# Side-chain substitutions in a minibinder against MraZ

The target is MraZ, a transcriptional regulator from Gammaproteobacteria. Its site combines a largely hydrophobic helical surface with neighbouring loops, one of them acidic.

Target sequence: MFRGATTINLDSKGRIAIPAKYRERLYSACSGQLVITIDLELPCLTLFPIPHWEQLERQLQSLSNTNPIHLSIKRLLLGHASEVEMDKNARLVLPPKLREHAQLEKHLLLAGMGNTFQIWDEAQWNERIRQDMDAHSGHDWSPDEMPDLKF

Starting design, a 67-residue minibinder: GPTKLELEAIDVIRTFDFPYYQGKARRLLRRLQRAKRRGASRREVFRLQVRLGLAVVIANAARELAQ

Structure prediction before any mutation:
Amino acid sequence: MFRGATTINLDSKGRIAIPAKYRERLYSACSGQLVITIDLELPCLTLFPIPHWEQLERQLQSLSNTNPIHLSIKRLLLGHASEVEMDKNARLVLPPKLREHAQLEKHLLLAGMGNTFQIWDEAQWNERIRQDMDAHSGHDWSPDEMPDLKF
Amino acid sequence: GPTKLELEAIDVIRTFDFPYYQGKARRLLRRLQRAKRRGASRREVFRLQVRLGLAVVIANAARELAQ
Repeated sequence: MFRGATTINLDSKGRIAIPAKYRERLYSACSGQLVITIDLELPCLTLFPIPHWEQLERQLQSLSNTNPIHLSIKRLLLGHASEVEMDKNARLVLPPKLREHAQLEKHLLLAGMGNTFQIWDEAQWNERIRQDMDAHSGHDWSPDEMPDLKF
Repeated sequence: GPTKLELEAIDVIRTFDFPYYQGKARRLLRRLQRAKRRGASRREVFRLQVRLGLAVVIANAARELAQ
């Protein structure tokens, strides 16, 4: 299970380095093979280890071809998906169109979400957290859910 | 009465410990139910159904992989 948030940088070649604390599990679980796609609600990207993605694809293929909800899920998720692989230095290339979707600049945040990750622009992450805190005054934030919310 | 999607969401919420997507599904289900009660537009209900459905299929995939 992947938890916590870590600041990372986007290099000049459009790559990020996976933090060391996740590397062994990712190599063991998926040989460094992942899929990256958009999030439907948030200006971030979601990163799936490939076994989880393949199971998700099987779930999607079992959905009705006539149900408009199912068709919308398939189109949005599969249509933006890109396979990515960690190199020997644990770096991933982020596809340019996906970087544009999430408005990624230089300073990013990699957040573990259990079996998946999210990749955020750090400024967008901080703005979203501030908006959520203002809208939900008195909301208790668990350290496990949102570490480093108050930098 | 609850739709098939809502029943599938309840099942995921109750039967598999995947905190992020369980939490997301729980929040989206409550938003959907609230939107239906206040008579929200078909477009708003549809957007919530798509988002809830996505959270459910992601959680189910993780559940199936863990088996």

The binder's third helix lies along target residues that include L56, I69 and L77. Its second helix faces the target's acidic D39 and E41, while binder residues F18 and Y20 meet the target loop from M113 to N115.

All structures and outcomes here come from computational prediction, and none has been confirmed by experiment. Each mutant is made from the best design so far, called the reference, and compared with it.

## 1. Positions 24, 31 and 51

Q: What happens with K to R at position 24, R to K at position 31 and R to Q at position 51?

A: The mutant is expected to be a stronger binder and becomes the reference. In the binder's second helix, K24 forms a salt bridge only with target D39, whereas R24 pairs with both D39 and E41 and rests against target L42. Binder K31 keeps the bridge to E41, and binder R27 gains one. In the third helix, Q51 gives up arginine's bridge to E41 but still touches it, keeps the hydrogen bond to the target's L40 backbone, and now also packs against L40.

Arginine's broad charged group may suit the paired acids near position 24, but the gain belongs to the three substitutions together.

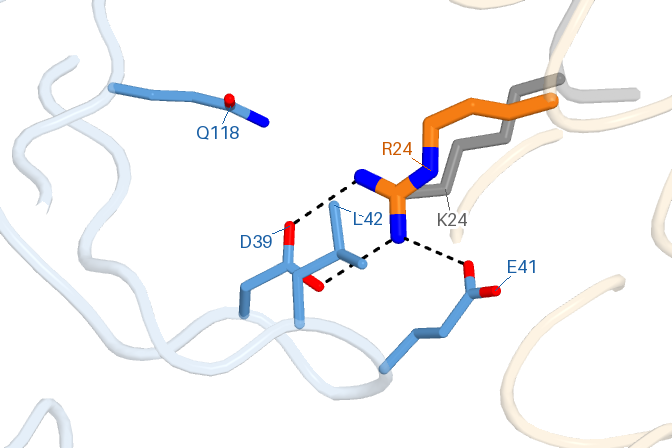
K to R at position 24 beside target D39, E41, L42 and Q118, with the old side chain gray, the new one orange and target residues blue. Dashes in these pictures mark polar contacts in a single prediction; some don't hold up in repeat predictions, and the text doesn't count them.

## 2. Position 14

Q: What does R to F at position 14 do?

A: Predicted binding is about the same, so the reference stays. Neither the charged arginine nor the aromatic ring makes lasting contact with the target from this spot in the first helix.

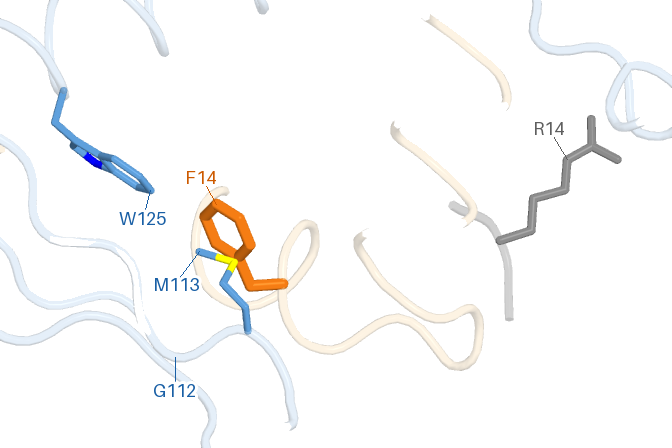
R to F at position 14 near target G112, M113 and W125, with the old binder laid onto the new pose.

## 3. Position 26

Q: How does R to Q at position 26 fare?

A: The mutant is expected to bind about as well as the reference and is not kept. The binder shifts on the target, but this second-helix residue has no steady partner there, with or without its charge.

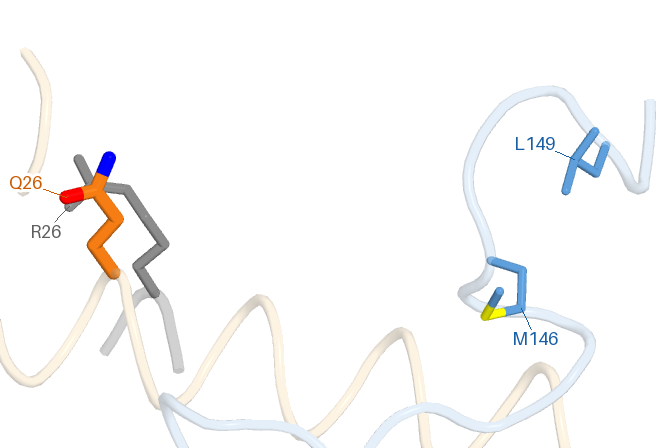
R to Q at position 26, with target M146 and L149.

## 4. Position 54

Q: What follows from L to G at position 54?

A: A much stronger binder is expected, and this mutant becomes the reference. L54, in the binder's third helix, presses against target L40 and L77, while glycine only grazes target L40 and I73. Elsewhere, binder F18 gains contact with target M1 and G114, and binder L28 with target E41.

Glycine usually destabilizes a helix and offers little hydrophobic surface. Here leucine may be too bulky, so that removing it lets other parts of the binder settle against the target.

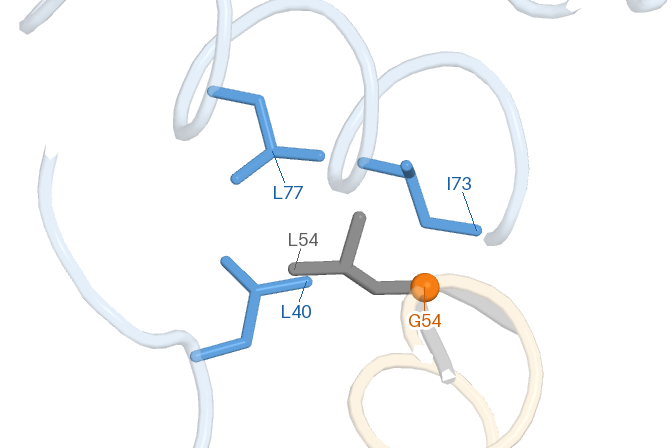
L to G at position 54, with target L40, I73 and L77.

## 5. Position 34

Q: What is the effect of R to E at position 34?

A: The mutant is expected to be a stronger binder, and E34 is carried forward. Neither side chain holds a target contact from this second-helix position, so the contacts do not explain the gain. One possibility is that an acid eases repulsion within a very basic helix.

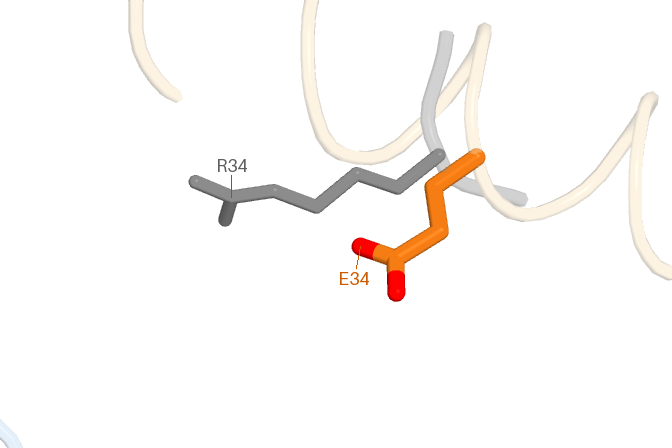
R to E at position 34, with no target residue close enough to be drawn.

## 6. Position 18

Q: What comes of F to D at position 18?

A: Expected binding is essentially unchanged, and the reference keeps F18. This binder loop residue lies against target M1, G114 and N115, and aspartate loses those contacts. Binder L65 also trades target P51 for Q55, and binder I58 leaves target F48. The ring's contacts appear dispensable.

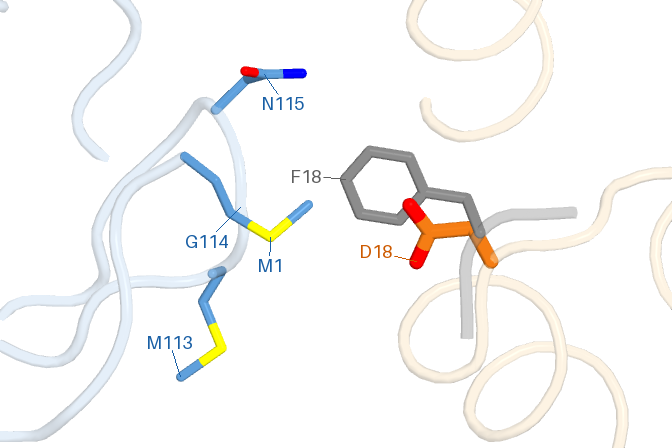
F to D at position 18, with target M1, M113, G114 and N115.

## 7. Position 24

Q: How does R to M at position 24 compare?

A: This mutant is expected to be a weaker binder and is set aside. Methionine is long but uncharged, and it replaces the salt bridges to target D39 and E41 with no lasting contact. Binder F18 also loses target N115. Length alone seems insufficient beside the acidic loop.

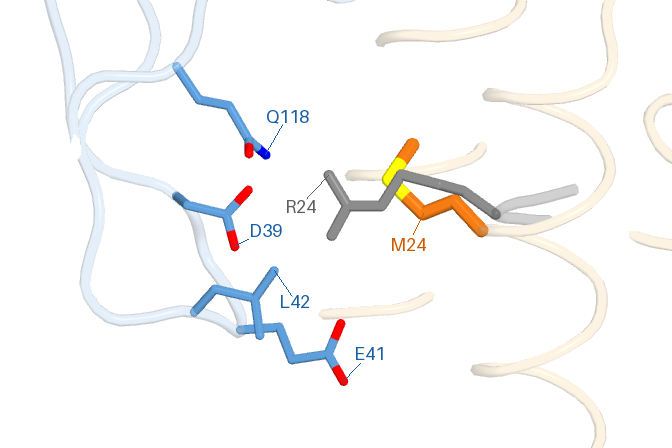
R to M at position 24, with target D39, E41, L42 and Q118.

## 8. Position 24

Q: What about R to A at position 24?

A: A much weaker binder is expected, so R24 stays. Alanine likewise loses the bridges to target D39 and E41, supporting a role for positive charge here. The contacts do not show why it costs more than methionine, though it may leave more empty space.

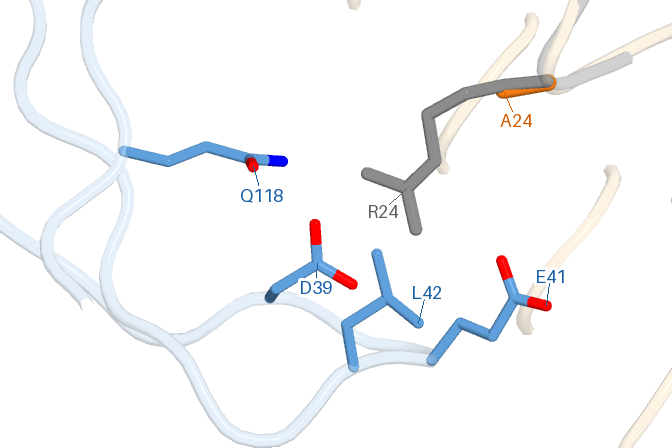
R to A at position 24, with target D39, E41, L42 and Q118.

## 9. Positions 24, 50 and 65

Q: What happens with R to G at position 24, V to I at position 50 and L to S at position 65?

A: The combination is expected to be a much weaker binder and is dropped. Binder G24 cannot bridge to target D39 and E41. In the third helix, I50 meets target I69 and S72 just as valine does, while the small, polar S65 only brushes target H52 and Q55 where leucine rests on P51 and H52. Binder E64 gains a hydrogen bond to target Q59, but binder F18, F46 and I58 lose target N115, S72 and F48, respectively.

Given the alanine result, losing R24 could account for much of the decline, although the other substitutions may contribute.

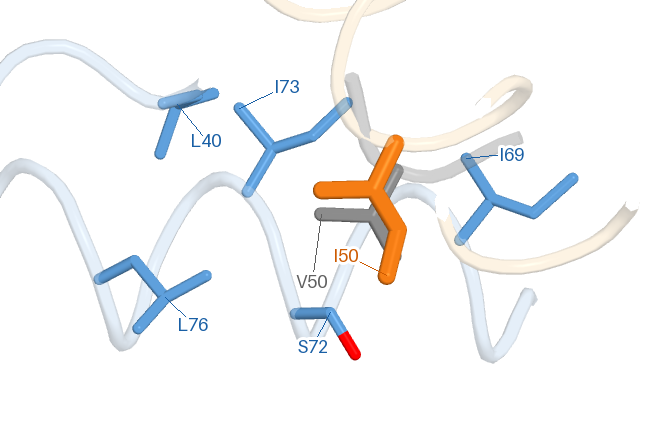
V to I at position 50, with target L40, I69, S72, I73 and L76.

## 10. Position 19

Q: What does P to H at position 19 do?

A: It is expected to give a weaker binder, and P19 is retained. Neither residue steadily touches the target, yet the binder shifts. Its I13 and F16 reach target M1, and F16 also meets target M113. Meanwhile, binder F18 leaves target G114 and N115, and binder K31 loses its bridge to target E41. Proline's rigidity at the start of the second helix may help position its neighbours.

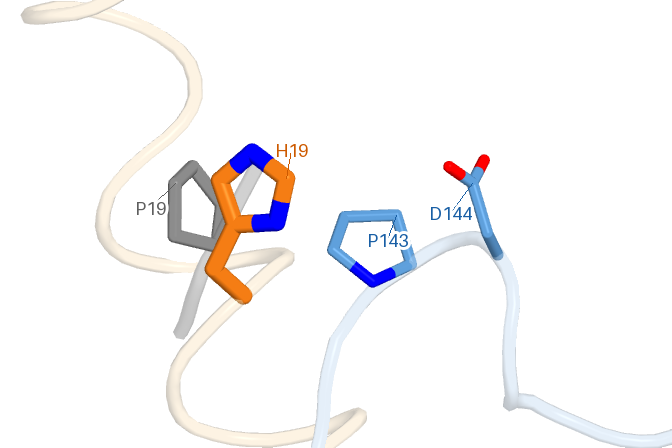
P to H at position 19, with target P143 and D144.

## 11. Positions 20, 28 and 57

Q: What follows from Y to N at position 20, L to N at position 28 and V to L at position 57?

A: Together they are expected to make a much weaker binder, so the reference stands. Binder Y20 lies on target M113 and hydrogen-bonds to target Q118, whereas asparagine only skims M113 and G114. Binder N28 replaces leucine's packing against target E41 with a hydrogen bond. In the third helix, V57 nestles among target L56, Q59, L60 and L63, while leucine keeps only L63 and adds target I73.

Backbone hydrogen bonds appear from binder I58 and A62 to target H52 and from binder N60 to target Q59, and binder F18 loses target N115. Lost packing may outweigh the new bonds, but no single substitution can be blamed.

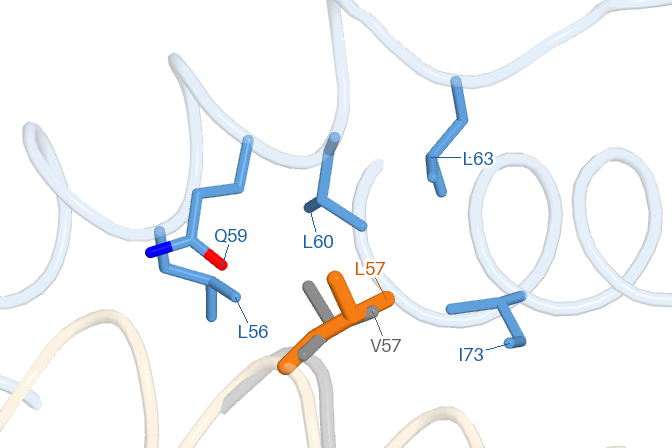
V to L at position 57, with target L56, Q59, L60, L63 and I73.

## 12. Position 20

Q: How does Y to N at position 20 fare alone?

A: The mutant is expected to be a weaker binder and is not kept. The short asparagine, early in the second helix, scarcely reaches target M113 and loses the bond to target Q118. Binder F18 also slips off target G114 and N115. Tyrosine's reach probably matters, and the larger drop in mutant 11 suggests an added cost from position 28, position 57 or both.

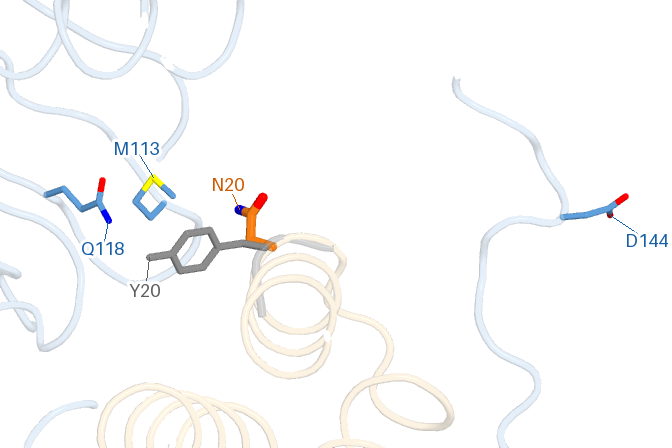
Y to N at position 20, with target M113, Q118 and D144.

## 13. Positions 20, 27 and 51

Q: What comes of Y to F at position 20, R to L at position 27 and Q to A at position 51?

A: A much weaker binder is expected, and none of these substitutions is carried forward. Binder F20 still rests on target M113 but lacks the hydroxyl that bonds to target Q118. Binder L27 loses the salt bridge to target E41. Binder A51 still touches target L40, but loses the bond to its backbone and the contact with E41. Each substitution removes a polar interaction, and their shares of the loss cannot be separated.

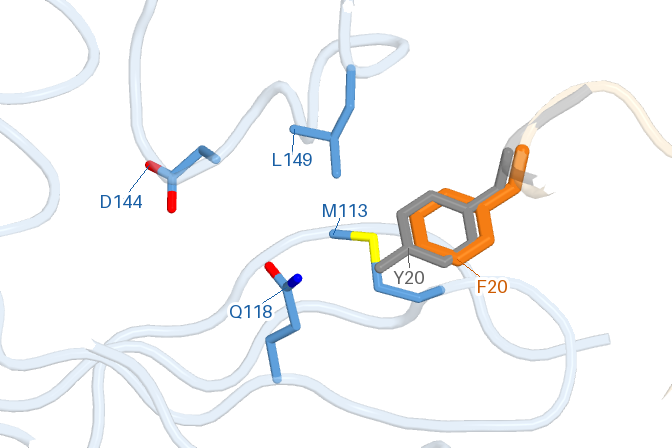
Y to F at position 20, with target M113, Q118, D144 and L149.

## 14. Position 27

Q: What is the effect of R to K at position 27?

A: This mutant is expected to be a weaker binder, so R27 remains. From the second helix, arginine forms a salt bridge with target E41 despite the like charge of target R128 nearby, while lysine hardly reaches E41. Since the charge is preserved, arginine's length and hydrogen-bonding geometry probably make the difference.

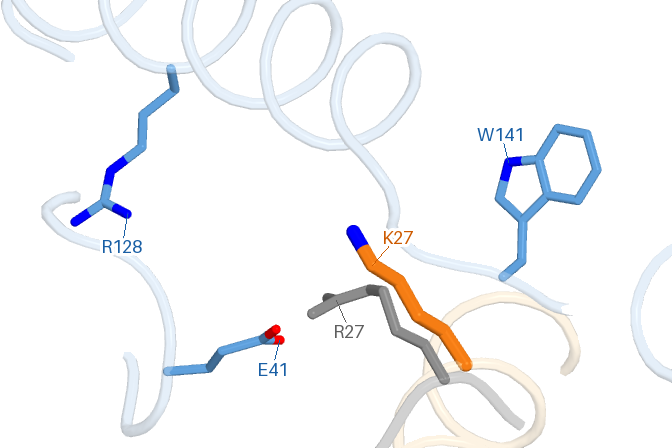
R to K at position 27, with target E41, R128 and W141.

## 15. Position 60

Q: What does N to H at position 60 do?

A: Predicted binding stays level, and the reference is unchanged. Both residues only graze target Q59 from the third helix. Binder F18 loses target G114 and N115, and binder I58 loses target F48, at no evident cost.

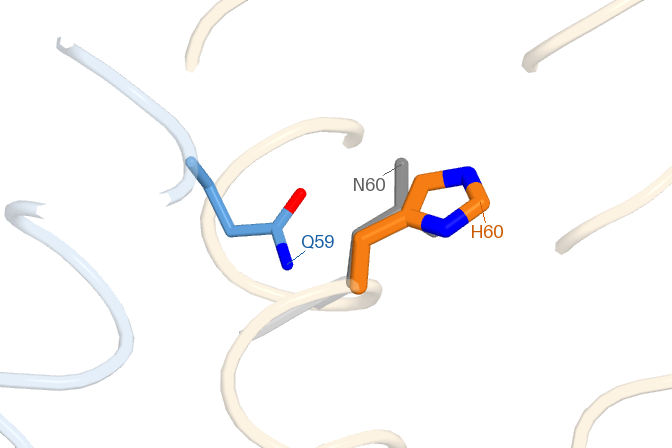
N to H at position 60, with target Q59.

## 16. Position 18

Q: How does F to W at position 18 compare?

A: The mutant is expected to be a weaker binder, and F18 stays. Both rings meet target M1, G114 and N115, so the contacts leave the decline unexplained. Since aspartate is tolerated in this binder loop, extra bulk may matter more than lost contact.

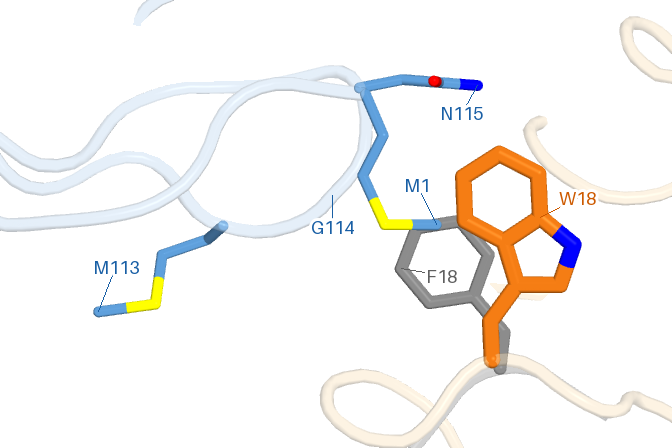
F to W at position 18, with target M1, M113, G114 and N115.

## The best design

The best design is mutant 5, which is expected to be a much stronger binder than the start and has a confidently predicted interface. It carries R24, K31, E34, Q51 and G54.

Final sequence: GPTKLELEAIDVIRTFDFPYYQGRARRLLRKLQEAKRRGASRREVFRLQVQLGGAVVIANAARELAQ

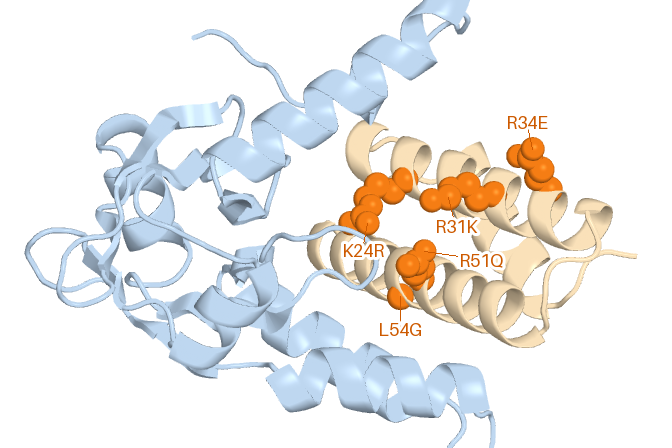
The whole final complex, with the target pale blue, the binder pale orange and the side chains that differ from the start as orange spheres.

## What this target wants from a binder

The predictions favor arginine at binder positions 24 and 27, facing the target's acidic loop at D39 and E41. They also favor tyrosine at position 20, offering a ring to target M113 and a hydroxyl to target Q118. Binder K31 and Q51 engage the acidic loop too, though neither is tested alone.

Along the binder's third helix, F46, V50, V57, I58, A61 and L65 supply hydrophobic packing against the target's helices, while glycine is strongly preferred to leucine at position 54. Away from direct contact, the predictions favor proline at position 19 and glutamate at position 34.

They disfavor an uncharged residue at position 24, lysine at 27, asparagine at 20, histidine at 19 and the bulky tryptophan at 18.